# Nanobody edits against a Eubacteriales immunoglobulin

The target is a protein listed as an immunoglobulin from Eubacteriales, possibly a single domain of it.

Target sequence: MRLSSYEQESIILFNEGDTKADVYTHNVRWKKRLAELAKSYPDQCQFVKRNREGGETYMVEKKLISIRTPYSEERRKKDRERALAANRRPPSRKDGEVDEKV

Starting nanobody, numbered sequentially along the chain: QVQLQESGGGLVQAGGSLRLSCAASGIDIGPYTMAWYRQTPGKQRERIAIINNVDGTDYVDSVKGRFTISRDDAKNTMYLQMNSLIPEDTAVYYCNLKLLQRTGDVEFWGRGTQVTVSS

Predicted structure:
């Protein structure tokens, strides 16, 4: 049975005593990034399983998880200055969604 | 009950090649990250190659391009192909299995196999 978008949840689970987090996700972009991390950093990210509904679980070093700072006016100003020097428009607010890791 | 048995070590001339094997019994290696370590007398054990359950690999610089880690989950065995051997590669080589967990990794070690590279 197919899950609705509301049922296609993502969960990051860890506590202060853990060194690693359990990352469960249905998000296609996250699954791609986690798979890339597991290939490139095999000691810090490990694929655990995929369920019947397409949710994937990874064990991830906690230090790889971050909450990014919002895109600031100062960065917008710098982007405009770079774009003018290169004769290009500033990139959109989310120039690829992540300034840092998740 | 879990056992890791290394084989393929021995004496080899500089410039030569060896292939190490690590056969596992009592456990399925499929979910595990596997690694080769080596240790010379008086020094700490060093991880030289790692391969995880999706074939992500990494190597220390001293062996890149010369050593290749691989796994065959159907045979429950990991390998280390060692080419262009130099005397500095002389060490006891250990097989390691690790499953990453939130609170503590599950880890197993082999007994090691001696590799001696003569000049």
């Amino acid at each position: 049975m197919r899950l609705s978008s509301y049922e296609q949840e993502s969960i990051i689970l860890f506590n202060e005593g853990d060194t690693k987090a359990d990352v469960y996700t249905h998000n296609v972009r996250w699954k791609k990034r986690l798979a890339e991390l597991a290939k490139s950093y095999p000691d810090q990210c490990q694929f655990v399983k995929r369920n019947r509904e397409g949710g994937e679980t990874y064990m991830v070093e906690k230090k790889l998880i971050s909450i990014r700072t919002p895109y600031s006016e100062e960065r917008r100003k710098k982007d405009r200055e770079r774009a003018l020097a290169a004769n290009r428009r500033p990139p959109s607010r989310k120039d690829g969604e992540v300034d840092e890791k998740v | 009950q879990v056992q890791l048995q290394e084989s393929g070590g021995g004496l080899v001339q500089a410039g030569g090649s060896l292939r190490l094997s690590c056969a596992a019994s009592g456990i399925d290696i499929g979910p595990y990250t596997m690694a080769w370590y080596r240790q010379t007398p008086g020094k700490q054990r060093e991880r030289i190659a790692i391969i995880n359950n999706v074939d992500g690999t990494d190597y220390v610089d001293s062996v890149k391009g010369r050593f290749t880690i691989s796994r065959d989950d159907a045979k429950n065995t990991m390998y280390l192909q060692m080419n262009s051997l130099i005397p500095e590669d002389t060490a006891v080589y250990y097989c390691n299995l690790k499953l990453l967990q939130r609170t503590g990794d599950v880890e197993f070690w082999g007994r090691g196999t001696q590799v001696t590279v003569s000049s």

All structures and effects described here are computational predictions of the binding interface, not measurements.

## CDR2 and CDR3 along the target's Gln46–Phe47 strand

Design 1 applies Asn53Asp + Leu100Val to the starting nanobody, the initial working design. Binder Asn53 hydrogen-bonds to the backbone of target Phe47. Binder Leu100 lies against target Lys20, Gln46 and Met59 and makes a backbone hydrogen bond to Gln46. The result is a large predicted loss, with no reliable binding pose, and the edits are dropped. Aspartate lacks the amide's hydrogen-bond donor and valine has less reach than leucine, so either could be responsible.

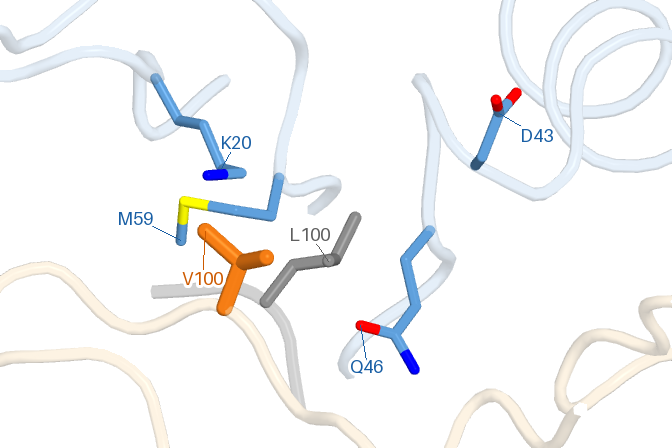
Leu100Val overlaid on the earlier pose near target Lys20, Gln46 and Met59, with the old side chain gray, the new one orange and target residues blue. Each close-up shows one of several predicted models, with close polar atoms joined by dashes; the description keeps to bonds found in a majority of the models.

Design 2, Asn53Glu + Asp55Glu, alters the same Phe47-binding asparagine and an aspartate that only grazes target Lys39. By the model, it is far less likely to bind. No dependable complex emerges. Asp55Glu preserves the charge, so the more plausible cause is replacing a neutral amide with a longer acid beside the target's backbone.

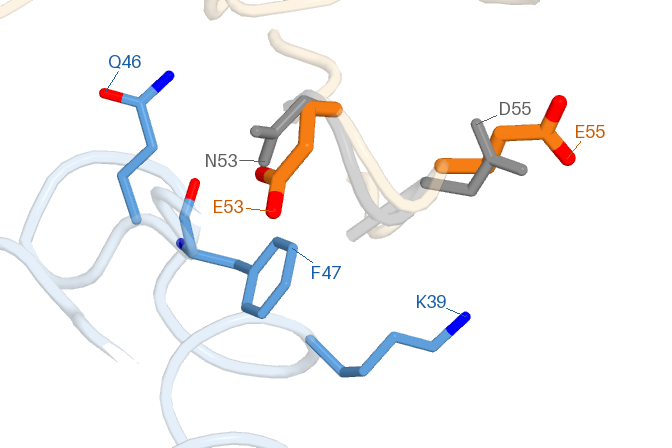
Asn53Glu + Asp55Glu overlaid on the earlier pose, with target Lys39, Gln46 and Phe47.

Design 3 is Thr57Trp + Leu100Phe. Thr57 skims target Lys39 and Pro42, while Leu100 sits against target Lys20, Gln46 and Met59. The pair is computed to be favorable and gives the new working design. Phe100 keeps the leucine's contacts and extends to target Asp43, Gln44 and Cys45, whereas Trp57 remains peripheral. Binder Lys98 gains a backbone hydrogen bond to target Gln46 as binder Pro31 loses its own. The ring's broader coverage probably explains the gain, although neither edit is tested alone.

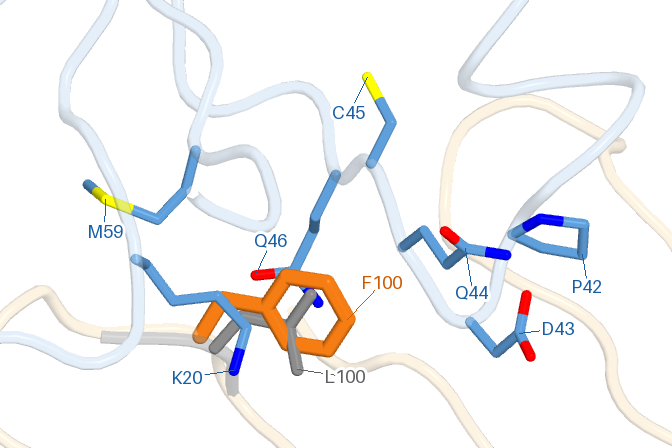
Leu100Phe among target Lys20, Asp43, Gln44, Cys45, Gln46 and Met59.

## CDR3 and the target surface around Asp18 and Met59

Design 4, Phe100Ala + Arg102Ser, removes that ring along with an arginine. Binder Arg102 rests on target Leu13, Asp18, Asp22 and Met59, forms a salt bridge with Asp18, and pairs backbone to backbone with target Thr19. These edits are expected to reduce affinity sharply. The model cannot place the nanobody with confidence, probably because such small side chains give up both extensive packing and a charge pair.

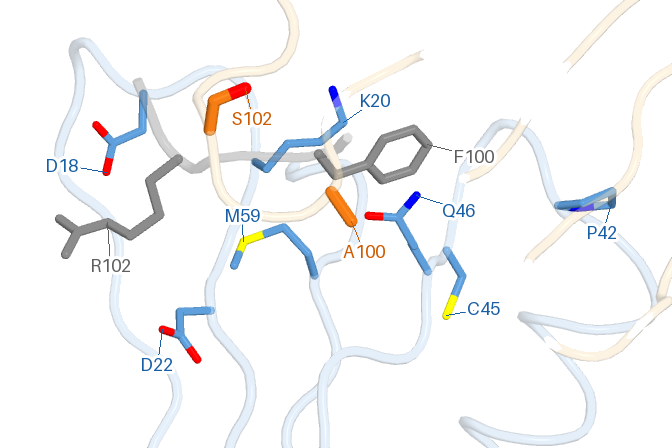
Phe100Ala + Arg102Ser overlaid on the earlier pose, with target Asp18, Lys20, Asp22, Gln46 and Met59.

In design 5, Arg102Gln + Gly104Ala replaces the Asp18-bound arginine and a glycine at the edge of target Thr19. A large predicted loss follows, and the pose is unresolved. Glutamine is fairly long and polar but brings no positive charge to the target's Asp18 and Asp22. Alanine may also restrict a loop shape that glycine allows.

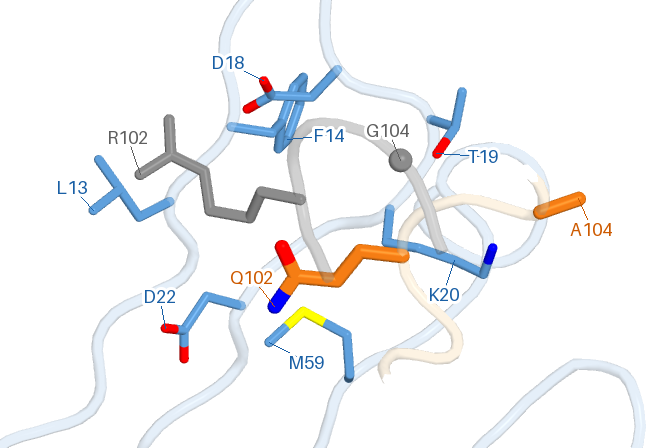
Arg102Gln + Gly104Ala overlaid on the earlier pose, with target Leu13, Asp18, Thr19 and Asp22.

Design 6 edits the neighbors of Phe100 with Leu99Glu + Gln101Gly. Leu99 brushes target Gln46, and Gln101 lightly touches target Thr19, Lys20 and Met59. The combination is computed to be strongly unfavorable. No credible pose is found, which such light contacts do not explain. Glycine may loosen the backbone that holds Phe100 and Arg102 in place.

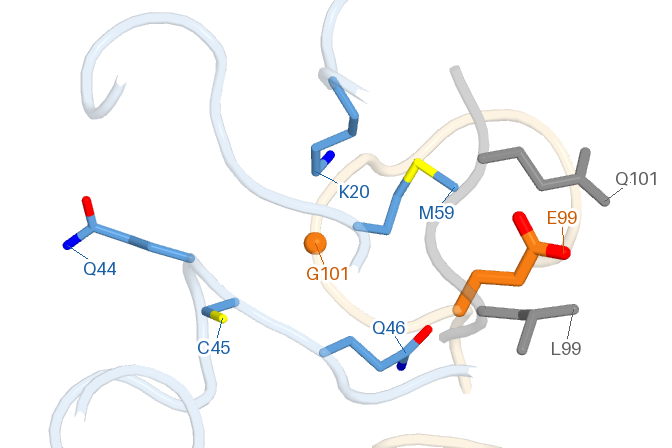
Leu99Glu + Gln101Gly overlaid on the earlier pose, with target Lys20, Gln46 and Met59.

Design 7 carries Pro31Gln + Arg102Asn. Pro31, in CDR1, now only skims target Gln46, while Arg102 supplies the salt bridge to target Asp18. The model rates this design much less likely to bind and leaves its placement uncertain. A short, neutral asparagine probably cannot replace arginine's reach and charge, and losing proline may make CDR1 more flexible.

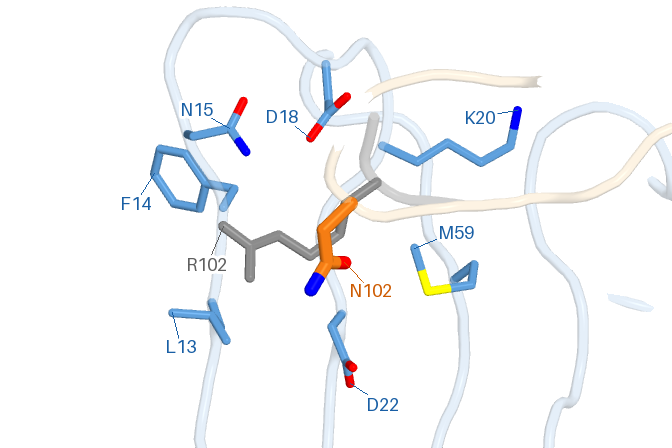
Arg102Asn near target Leu13, Asp18, Asp22 and Met59.

## Around target Pro42 and Gln46

Design 8 is Asp58Ser + Phe100Tyr. Asp58 has marginal contact with target Pro42, and Phe100 covers target Lys20, Asp43 through Gln46, and Met59. The edits are expected to reduce affinity. Ser58 packs against target Pro42 and the target's C-terminal Val102, hydrogen-bonding to the latter's backbone, but Tyr100 retains packing only with Lys20 and Gln46. The Gln46 hydrogen bonds from binder positions 98 and 100 disappear, as does the salt bridge from binder Asp105 to target Lys20. The added hydroxyl may keep the ring from seating fully.

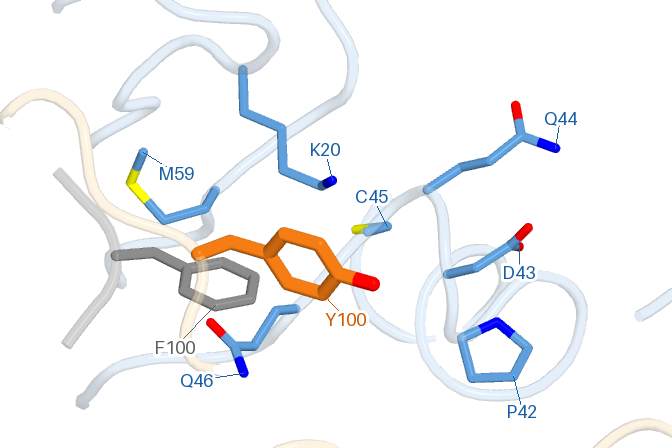
Phe100Tyr with target Lys20, Asp43, Gln46 and Met59.

Design 9 introduces Gly56Leu + Lys98Tyr. Gly56 lies at the fringe of target Ala38, Lys39 and Pro42, and Lys98 has its backbone hydrogen bond to target Gln46. The predicted loss is large, with no trustworthy pose. Leucine may crowd or strain the CDR2 turn, while a bulky ring at position 98 could shift CDR3.

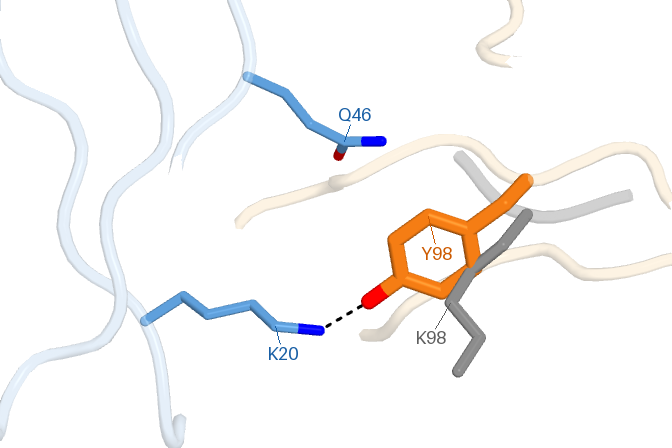
Lys98Tyr beside target Lys20 and Gln46.

Design 10, Pro31Ala + Leu99Glu, changes residues that each just reach target Gln46. It is computed to be unfavorable. The complex holds, both new residues still graze Gln46, and binder Arg102 adds a backbone hydrogen bond with target Lys20, so the contacts do not account for the loss. Since Glu99 permits a pose here, Gln101Gly probably contributed to the larger loss in design 6.

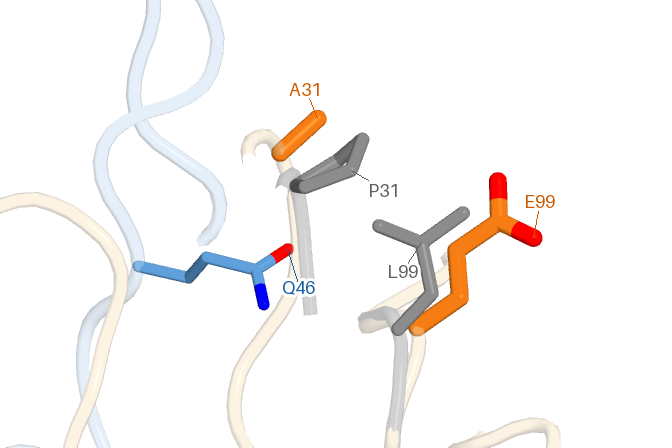
Pro31Ala + Leu99Glu beside target Gln46.

## Contacts across the CDR loops

Design 11, Gln101Arg + Arg102Ile, effectively moves the arginine back one position. Gln101 skirts target Thr19, Lys20 and Met59, and Arg102 pairs with target Asp18. Binding becomes far less likely, by the model, which settles on no clear pose. Isoleucine cannot form the salt bridge, and an arginine at 101 may face the like charge of target Lys20 instead of the acidic patch.

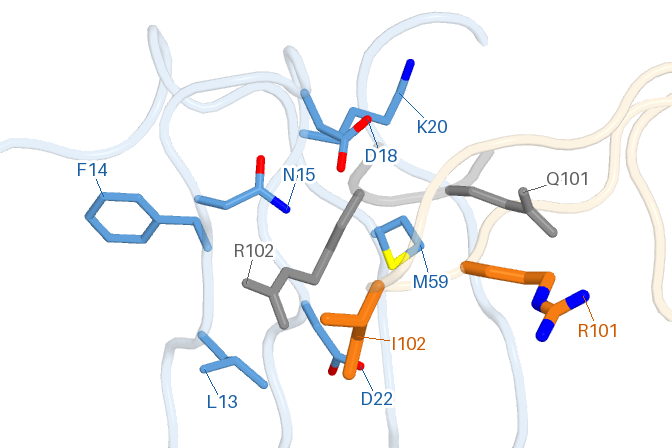
Gln101Arg + Arg102Ile with target Leu13, Asp18, Lys20, Asp22 and Met59.

Design 12 combines Pro31Leu + Asp55Leu, at positions that lightly contact target Gln46 and Lys39, respectively. It is expected to reduce affinity greatly, and the binding mode is undefined. Little direct contact is at stake, so the cause may be altered loop shape or the loss of a negative charge near Lys39.

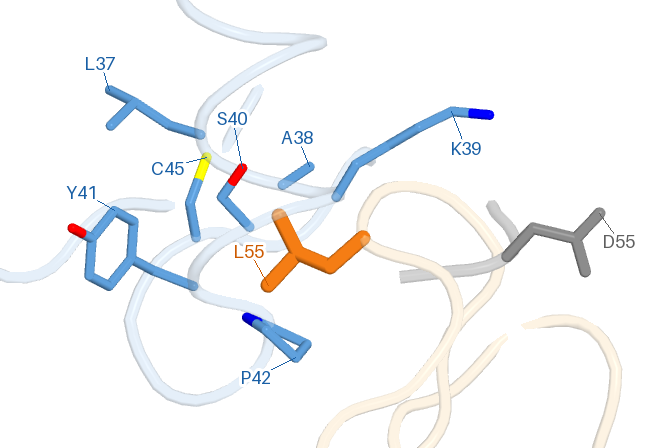
Asp55Leu overlaid on the earlier pose, with target Ala38, Lys39 and Pro42.

In design 13, Pro31Asn + Asn53Leu replaces the proline bordering target Gln46 and the asparagine bonded to the backbone of target Phe47. The pair is computed to be highly unfavorable, yielding no convincing complex. Leucine is close to asparagine in size, but its side chain cannot hydrogen-bond. Together with the acidic replacements, this suggests that the amide matters, though the Pro31 edit may contribute.

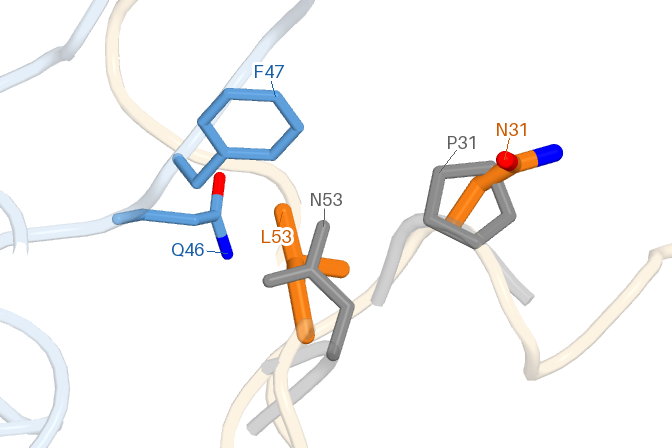
Pro31Asn + Asn53Leu overlaid on the earlier pose, with target Gln46 and Phe47.

Design 14 is Phe100Tyr + Arg102Ala, editing the ring that lies on target Gln46 and Met59 and the arginine that pairs with target Asp18. The outcome is a predicted loss. Tyr100 keeps target Lys20, Asp43 and Gln46, including the backbone hydrogen bond, but loses Gln44, Cys45 and Met59. Ala102 only brushes target Asp18 and Met59. The Gln46 hydrogen bond from binder Lys98 gives way to one from Pro31, and the salt bridge from binder Asp105 is lost. Reduced CDR3 contact probably explains the result. A pose survives without Arg102, however, so its absence alone may not explain the larger losses above.

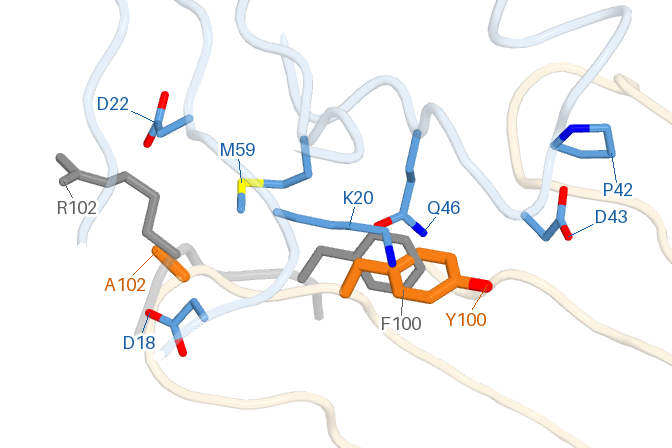
Phe100Tyr + Arg102Ala with target Asp18, Lys20, Asp43, Gln46 and Met59.

## CDR2 beside target Ala38 and Phe47

Design 15 applies Asn53Glu + Gly56Tyr. Asn53 bonds to the backbone of target Phe47, and Gly56 borders target Ala38, Lys39 and Pro42. The model finds it much less likely to bind and offers no reliable pose. Glutamate again removes the amide, and tyrosine, like leucine before it, may be too bulky for the turn at position 56.

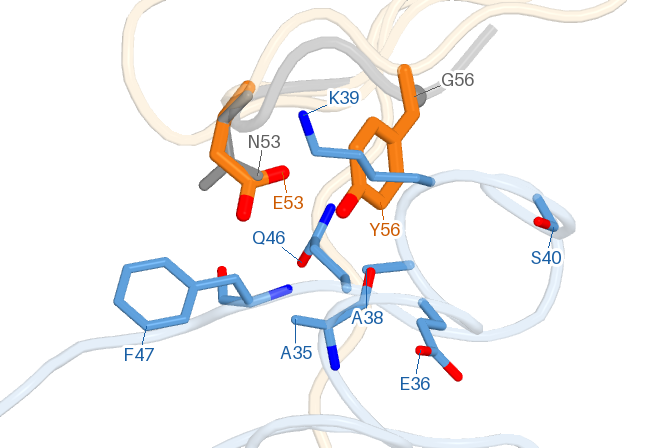
Asn53Glu + Gly56Tyr overlaid on the earlier pose, with target Ala38, Lys39 and Phe47.

Design 16 is Val54Ala + Thr103Asn. Val54 rests against target Phe47, and Thr103 just reaches target Asp18. The edits are expected to enhance affinity, and this becomes the working design. Ala54 only grazes target Ala38, Lys39 and Phe47, and Asn103 lightly contacts target Gly17 and Asp18. Binder Arg102 gains a backbone hydrogen bond with target Lys20. Asn103 may help CDR3 settle, but that bond also appears in the unfavorable design 10, so the contacts leave the gain largely unexplained.

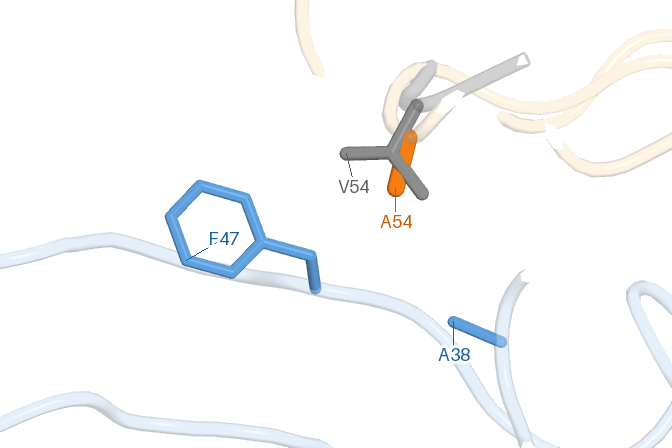
Val54Ala beside target Ala38 and Phe47.

Design 17, Asn52Gly + Ala54Val, returns valine to position 54. Asn52 hydrogen-bonds to the backbone of target Ala38 and packs against target Pro42, while Ala54 sits loosely by Ala38, Lys39 and Phe47. The result is a predicted gain, and both edits are kept. Gly52 gives up the hydrogen bond and only skims Pro42, and binder Arg102 loses its backbone bond with target Lys20. However, Val54 now packs on both Ala38 and Phe47, and binder Thr33 meets Pro42. Removing the asparagine may let the neighboring residues fit more closely, although the two edits cannot be separated.

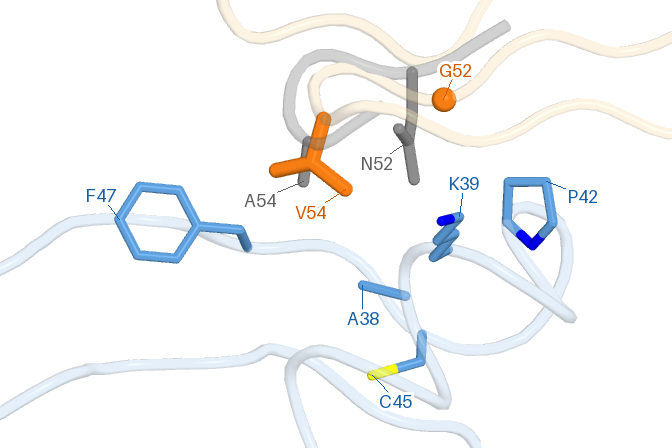
Asn52Gly + Ala54Val with target Ala38, Lys39, Pro42 and Phe47.

## What the predictions favor

Design 17 is the best overall, differing from the start by Asn52Gly + Thr57Trp + Leu100Phe + Thr103Asn. By the model it is far more likely to bind than the starting nanobody, though its interface is predicted with only moderate confidence.

Final sequence: QVQLQESGGGLVQAGGSLRLSCAASGIDIGPYTMAWYRQTPGKQRERIAIIGNVDGWDYVDSVKGRFTISRDDAKNTMYLQMNSLIPEDTAVYYCNLKLFQRNGDVEFWGRGTQVTVSS

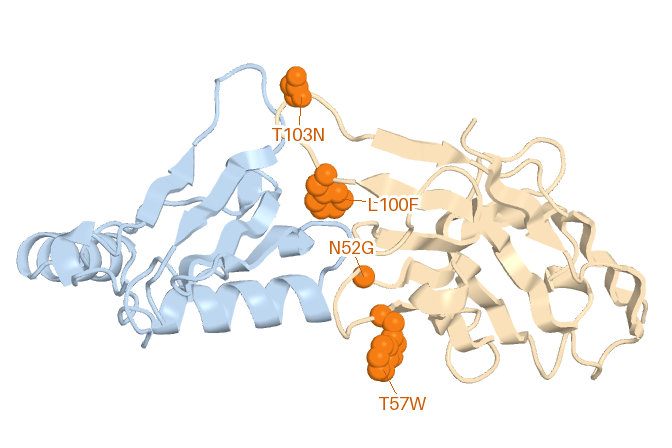
The whole final complex, with the target pale blue, the binder pale orange and side chains that differ from the start as orange spheres.

The predictions favor a binder whose CDR3 presents a nonpolar ring and a long cation. Phe100 spreads over target Lys20, Asp43 through Gln46, and Met59, while Arg102 lies along target Leu13, Phe14 and Asp22 and pairs with Asp18. In CDR2, they favor an amide at 53 for the backbone of target Phe47, and a compact hydrophobic residue at 54 against Ala38 and Phe47, with valine alongside Gly52 in the best design. Gly56, Trp57 and Asn103 are also retained, but their individual contributions are unknown.

Target Gln46 takes hydrogen bonds from binder Thr33 and the backbone at 98 and 100. Binder Thr33 and Ile50 cover target Pro42, and binder Arg47 and Asp105 form salt bridges with target Asp43 and Lys20, respectively. Thr33, Arg47, Ile50 and Asp105 are never edited, so their importance is inferred from contacts alone.

The predictions disfavor small residues or tyrosine at 100, neutral residues at 102, acids or leucine at 53, and bulk at 56. Designs that replace Pro31, Asp55, Lys98, Leu99, Gln101 or Gly104 also fare worse, so limited contact does not make a loop position safe to edit. Because every edit is made as part of a pair, these preferences are patterns across designs rather than isolated effects.